The surface that this antibody Fv covers on the DUF2218 domain-containing protein is formed by helices, strands and the loops between them, and mixes hydrophobic side chains with polar and charged ones. Every structure and binding outcome described here is computed, not measured. Residues of the antibody's heavy and light chains are marked HC and LC, and each chain is numbered sequentially.

The target sequence is: MKSTTHLLTNDGKRIAKRLVNHWKHKFEVQETEQDFKILMPTATITLAPETEQLNVAIDSQLDDHNHLEKVVLDHLNRMAQQEFQVEWQH

The starting design is: VH: QVQLVQSGAEVKKPGASVKVSCKASGYTFTSYRIHWVRQAPGQGLEWMGYINPRNGNTKYAQNFQDRVTMTRDTSISTAYMELSRLRSDDTAVYYCARNLRPAPSFDFDYWGQGTTVTVSS VL: DIVMSQSPSSLSASVGDRVTITCKSSQSVFEDIVGVDLLAWYQQKPGKSPKLLIYWASRRASGVPDRFSGSGSGTDFTLTISSLQPEDFATYYCQQYDSGVTFGQGTKLEIK

Computed backbone of the complex, before any changes:
Amino acid sequence: MKSTTHLLTNDGKRIAKRLVNHWKHKFEVQETEQDFKILMPTATITLAPETEQLNVAIDSQLDDHNHLEKVVLDHLNRMAQQEFQVEWQH
Amino acid sequence: QVQLVQSGAEVKKPGASVKVSCKASGYTFTSYRIHWVRQAPGQGLEWMGYINPRNGNTKYAQNFQDRVTMTRDTSISTAYMELSRLRSDDTAVYYCARNLRPAPSFDFDYWGQGTTVTVSS
Amino acid sequence: DIVMSQSPSSLSASVGDRVTITCKSSQSVFEDIVGVDLLAWYQQKPGKSPKLLIYWASRRASGVPDRFSGSGSGTDFTLTISSLQPEDFATYYCQQYDSGVTFGQGTKLEIK
């Protein structure tokens, strides 16, 4: 199951980098020119910053994706020090 | 076909060291951690530690921290476990095992055939 | 270290019986970021390497028959064999991998 959303922000690269740095000692992380990936046992998280938004994708092996959607958003909110309003697409 | 093939049985005296090899085939060696697990005669399974073949990083169980060394040679897809200052209670079958999923999941989907190490005076 | 306590240590049962084996951890093995319990079950026959049966407490590994199931969460886990077959004679181990790796002491299953 793939879940996608975006955060409206001009600061997407900094927010993404903060989350990757927060989780790199627990999960394997990968950085490319275009995006950041966090490899979890159950899913891959992709963070792709653009000028006015941060694109977020969760590619999960689990049927129930609600838990990881909440965890990822909660952490992004903490990294950004603000609360984003999002709709997840499936 | 994924395989882990271990070196042959060893007989050692107390105080010696043993080095067991584990040759991997059928998959990308550097993509999966290799764990070592031992089993004394008639006993259960005891985890010893792992190595990440990509970078050589290790984590050892506390009971073995001062006596175990895990290494690898990526050119021949082989992991090694060396246990020093052997005692008679180190007599066991020693297994290598592949760690299927990314951390922190440590489920072992393929195991070597085991290497019997006998430590006797 | 997390201590894993299995029960019973051994049992005898007949072909066709429903068998349950329990495993209790000294602390929760639930990983709240990924949302799974970091617990596995293995089968080991005499003279053979262990074989993975169940991972994440309840997921069957590839090629494992449907009669094997895992359940439980947090600290209390159960392996169930719904209809025991002659080839199910083995010792069964639970394993936690939330903090280090520890195995239960094993449960030896014998057929009457």

In the starting model, CDR-L1 lies against target Trp23, Lys26, Phe27 and Met40, while CDR-H3 covers Phe27, Met40 and Pro41. Each design is compared with its parent, the best design up to that point.

The first design combines HC A103M with LC W56Q and is predicted to weaken binding. In the parent, HC Ala103 in CDR-H3 only grazes the target, whereas LC Trp56 in CDR-L2 rests on target Pro41 and Thr42. The variant cannot be placed with confidence. Losing the broad indole ring may matter, as may crowding by methionine, but the two are not separated.

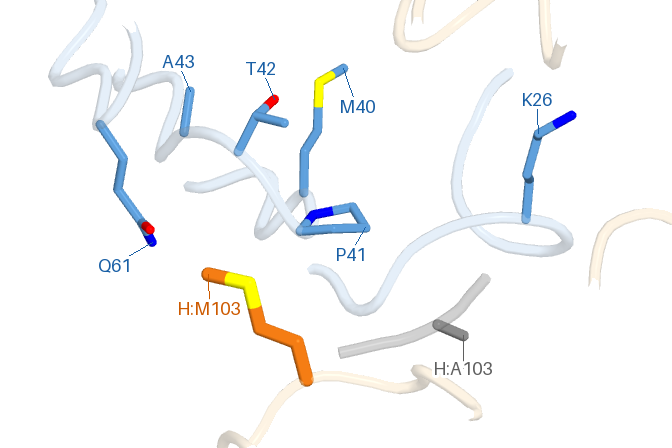
HC A103M is overlaid on the parent's pose near target Lys26, Met40 and Pro41, with the old side chain gray, the new one orange and target residues blue. The close-ups each come from a single predicted structure, whose polar contacts are dashed; some don't hold up in repeat predictions, and the text doesn't count them.

LC I33S is likely, relative to the parent, to be detrimental to binding. This CDR-L1 isoleucine nestles among target Trp23, Lys26, Phe27 and Met40. No reliable pose emerges for serine, which is probably too small and polar to cover this largely hydrophobic patch.

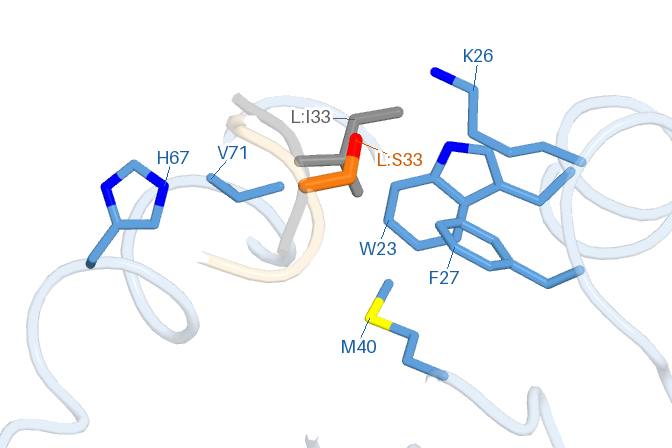
LC I33S is shown with target Trp23, Lys26, Phe27 and Met40.

The predicted outcome of LC I33Y for engagement of the target is a large loss. Tyrosine offers the same patch more surface than isoleucine does, yet the binding mode becomes uncertain. Taken with serine, this suggests that the site needs a particular fit that bulk alone cannot supply.

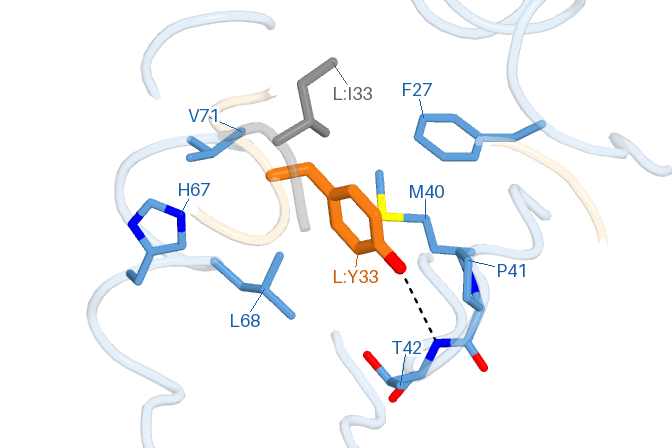
LC I33Y is shown with target Phe27, Met40, His67 and Val71.

With HC S105R and LC V36L in place, the binder is expected to fall far short of the parent. HC Ser105 in CDR-H3 lies against target Pro41, and LC Val36 in CDR-L1 brushes target Thr42 and Leu62. Either larger side chain could crowd these target loops, though there is no dependable pose to show it.

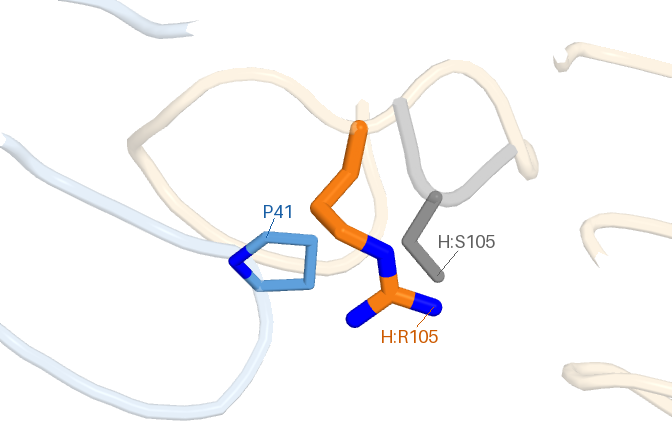
HC S105R is shown beside target Pro41.

Two mutations are made together, HC S105D and LC I33L, and the computed outcome is a steep decline. Aspartate puts a charge where serine meets target Pro41, and leucine moves the branch point of the side chain facing target Phe27 and Met40. The new contacts are unresolved, and neither mutation can be singled out.

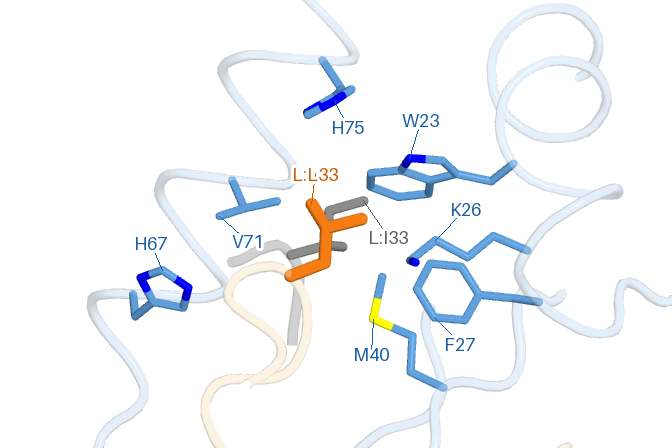
LC I33L is shown with target Trp23, Phe27, Met40 and Val71.

In the computational screen, LC I33Q is predicted to weaken binding. The isoleucine's packing around target Trp23, Phe27 and Met40 gives way to an uncertain pose. Glutamine has more reach than serine, but its flexible chain and polar amide presumably suit these neighbours poorly.

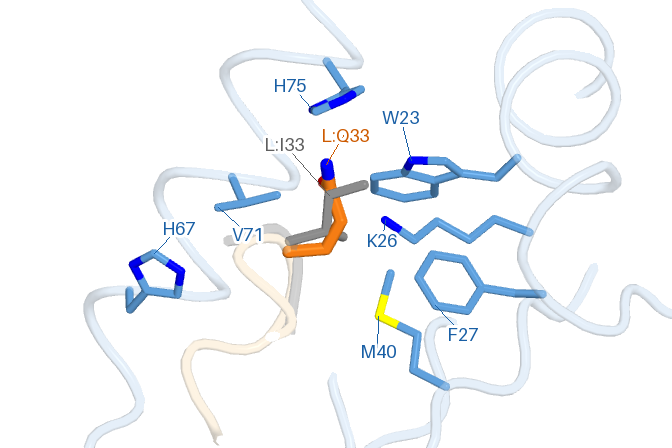
LC I33Q is shown with target Trp23, Lys26, Phe27 and Met40.

The pairing of HC R101K and HC P102L is likely to be highly detrimental to binding. In the parent's CDR-H3, Arg101 skims target Pro41 and Pro102 presses on target Met40. Proline also restricts the backbone, so its removal might loosen the loop, but the variant yields no trustworthy pose against which to check this.

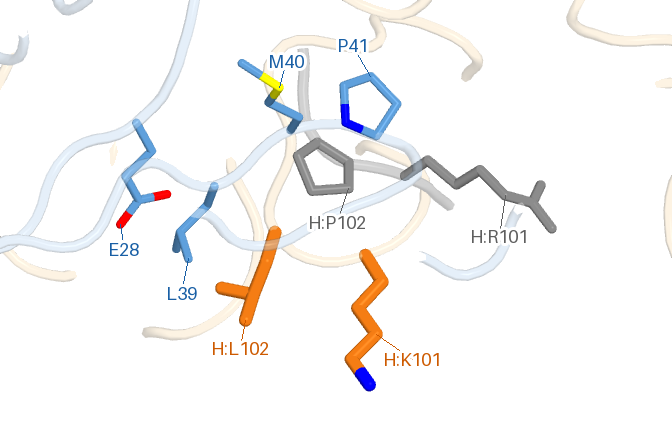
HC R101K and HC P102L are shown with target Glu28, Leu39, Met40 and Pro41.

For HC P102Y with HC P104W, the modelled outcome is a loss of binding strength. Between them, the two prolines cover target Phe27, Met40 and Pro41. Large aromatic rings may not fit where these compact residues sit, or may alter the shape of CDR-H3. Their own placement remains unclear.

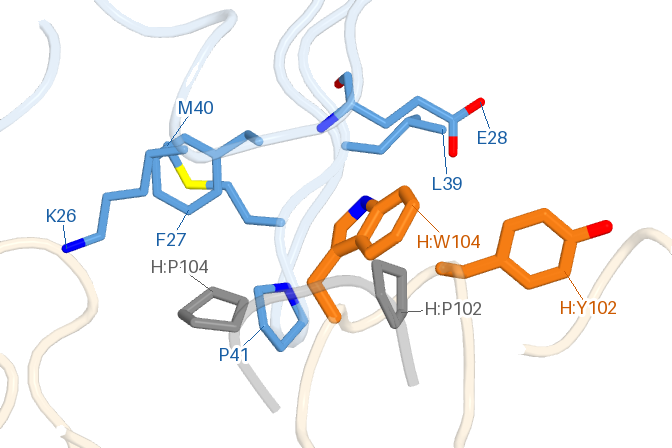
HC P102Y and HC P104W are overlaid on the parent's pose near target Phe27, Met40 and Pro41.

With HC R101K alone, the binder is predicted roughly to match the parent, which is retained. A glancing contact with target Pro41 is exchanged for one with Gln61, and the positive charge is preserved. This tolerance points to HC P102L, alone or in combination, as the likely problem in the earlier pair.

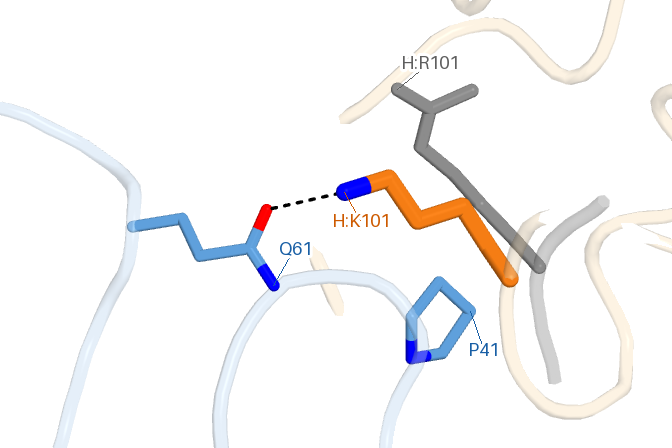
HC R101K is shown with target Pro41 and Gln61.

A mutation is made in CDR-L1, LC V34H, and predicted binding declines sharply. The valine sits against target Phe27 and Met40, next to LC Ile33. Histidine gives no well-defined pose, and its larger, polar ring is plausibly a poor match for that hydrophobic surface.

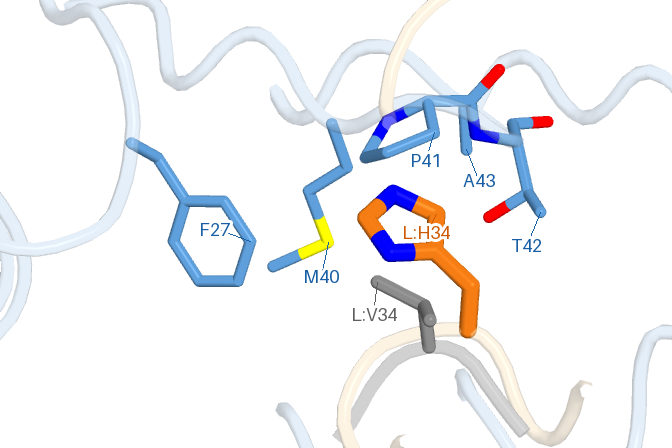
LC V34H is overlaid on the parent's pose near target Phe27, Met40 and Thr42.

The screen predicts that LC D98Y strengthens binding greatly, and this design becomes the parent. The CDR-L3 aspartate has no stable target contact, and tyrosine only grazes target Lys26. Elsewhere, HC Pro104 gains packing against target Leu39, LC Val34 against Thr42, and LC Leu38 against Pro41. Meanwhile HC Pro104 loses its packing against target Phe27 and Pro41, as does HC Ser105 against Pro41. The tyrosine's own contact hardly explains so large a gain, which may instead reflect a shift in how the loops are seated.

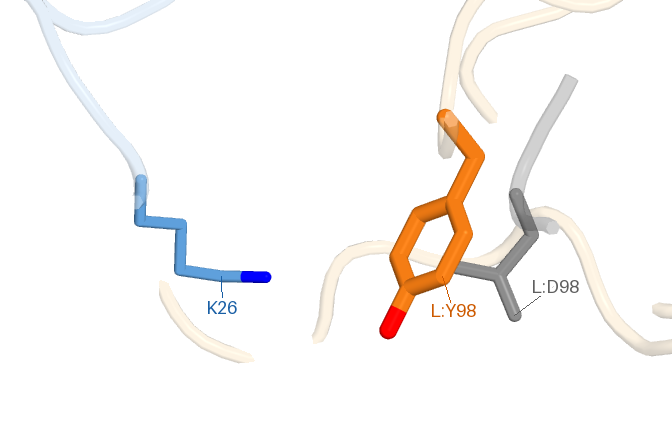
LC D98Y is shown beside target Lys26.

Relative to this parent, LC I33M with LC W56E is likely to be very harmful to binding. LC Ile33 occupies its usual patch and makes a backbone hydrogen bond to target His67, while LC Trp56 spans target Thr42, Gln61 and Leu62. The variant has no convincing pose. Flexible methionine and charged glutamate could each undermine one of these packing sites.

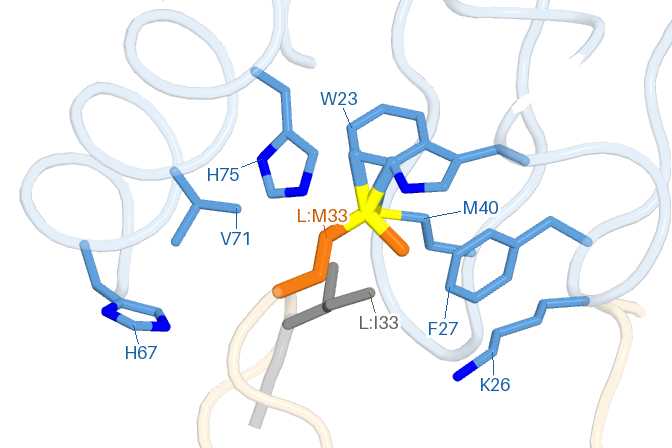
LC I33M is shown with target Trp23, Phe27, Met40 and His67.

The computed outcome of HC R54K with HC A103G is essentially no change, and the pair is not kept. HC Arg54 in CDR-H2 lightly touches target Glu28 and Gln30 in this parent, whereas lysine makes no persistent contact. At HC position 103, a faint contact with target Met40 gives way to equally faint ones with Glu28 and Leu39. Such marginal contacts are consistent with a neutral result.

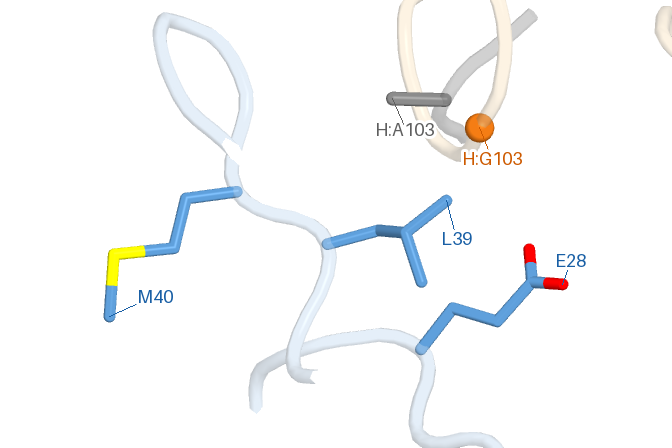
HC A103G is shown with target Glu28, Leu39 and Met40.

With HC A103G and HC D109Q in place, the binder is predicted to outbind the parent, and both are carried forward. Glycine again brushes target Glu28 and Leu39 instead of Met40, and neither residue at HC position 109 holds a steady target contact. HC Pro104, however, gains packing against target Phe27 and Met40. Added backbone freedom or the removal of a charge may help CDR-H3 settle. The preceding design hints that glycine is not sufficient, but neither mutation is tested alone.

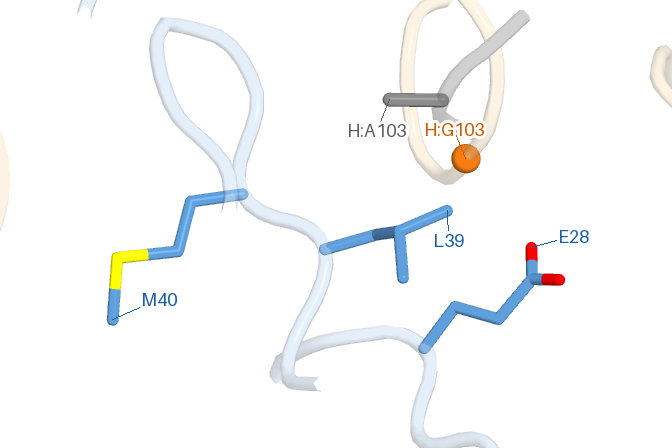
HC A103G is shown near target Glu28, Leu39 and Met40.

A mutation is made in CDR-H3, HC P104W, and the predicted result is a large decline in binding. Proline fits against target Phe27, Leu39 and Met40, whereas tryptophan rests only on Pro41. A new hydrogen bond from LC Arg59 to the backbone of target Gln61 does not appear to compensate. The compact proline ring probably enters a space that the indole cannot.

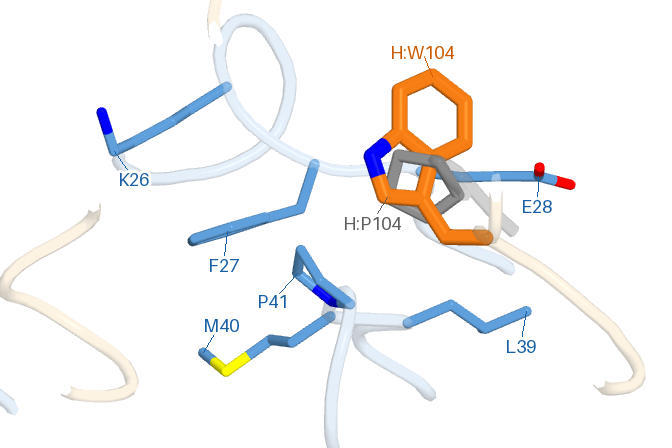
HC P104W is shown with target Phe27, Leu39, Met40 and Pro41.

In the screen, HC F106D is predicted to strengthen binding, and it joins the parent. Neither side chain at this CDR-H3 position engages the target steadily. HC Pro104 and HC Ser105 regain packing against target Pro41, and LC Glu31 meets target Phe27, although a salt bridge that the outgoing parent makes between HC Arg54 and target Glu28 is lost. The benefit seems indirect, perhaps arising from loop conformation.

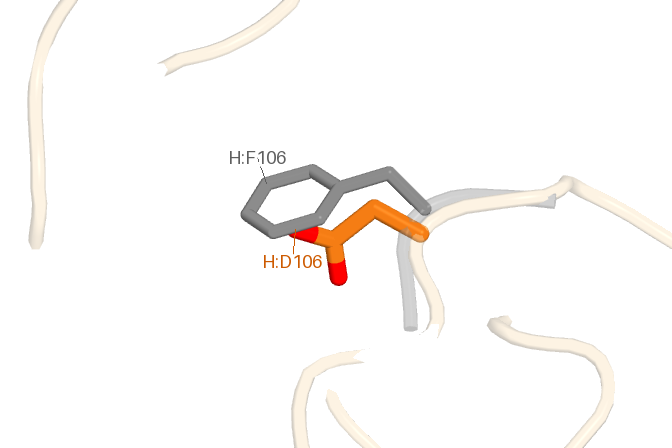
HC F106D is shown with no target residue close enough to be drawn.

LC I33L on its own is likely to be detrimental to binding relative to the parent. Isoleucine contacts target Trp23, Phe27, Met40 and Val71. Leucine keeps the backbone hydrogen bond to target His67 but lies against only Lys26 and Phe27. Because the two are hydrophobic isomers, the difference is most plausibly one of shape.

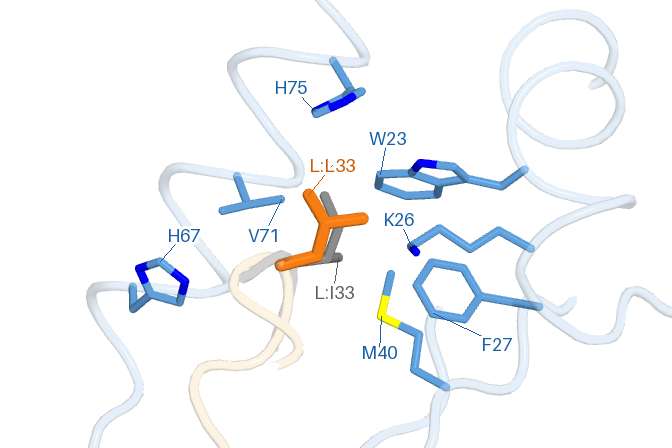
LC I33L is shown with target Trp23, Lys26, Phe27, Met40, His67 and Val71.

The best design overall carries LC D98Y, HC A103G, HC F106D and HC D109Q. It has a confidently modelled interface and is predicted to bind far better than the starting design.

Its sequence is: VH: QVQLVQSGAEVKKPGASVKVSCKASGYTFTSYRIHWVRQAPGQGLEWMGYINPRNGNTKYAQNFQDRVTMTRDTSISTAYMELSRLRSDDTAVYYCARNLRPGPSDDFQYWGQGTTVTVSS VL: DIVMSQSPSSLSASVGDRVTITCKSSQSVFEDIVGVDLLAWYQQKPGKSPKLLIYWASRRASGVPDRFSGSGSGTDFTLTISSLQPEDFATYYCQQYYSGVTFGQGTKLEIK

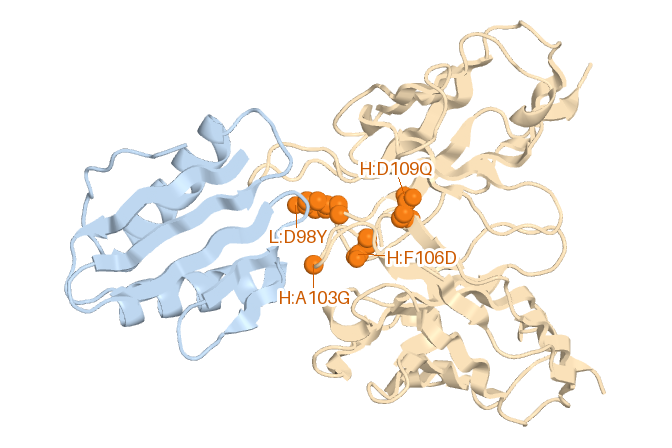
The whole final complex is shown with the target pale blue, the binder pale orange and the side chains that differ from the start as orange spheres.

The predictions favor compact, nonpolar side chains on the target patch around Phe27 and Met40: isoleucine at LC 33, valine at LC 34 and proline at HC 104, probably supported by proline at HC 102. Tryptophan at LC 56, against target Thr42, Gln61 and Leu62, and a small serine at HC 105, against target Pro41, also seem worth keeping, although both are changed only in pairs. Polar contacts surround this core in the final model. LC Glu31 forms a salt bridge with target Lys26, HC Arg33 and HC Asn52 engage target Glu28, and HC Arg101 and LC Arg59 make hydrogen bonds to the target backbone.

The predicted gains come from positions with little or no direct contact: tyrosine at LC 98, aspartate at HC 106, and glycine at HC 103 together with glutamine at HC 109. The models therefore favor adjusting the loops around the core while keeping bulky rings and polar side chains out of the core itself, where even leucine in place of isoleucine is predicted to cost affinity.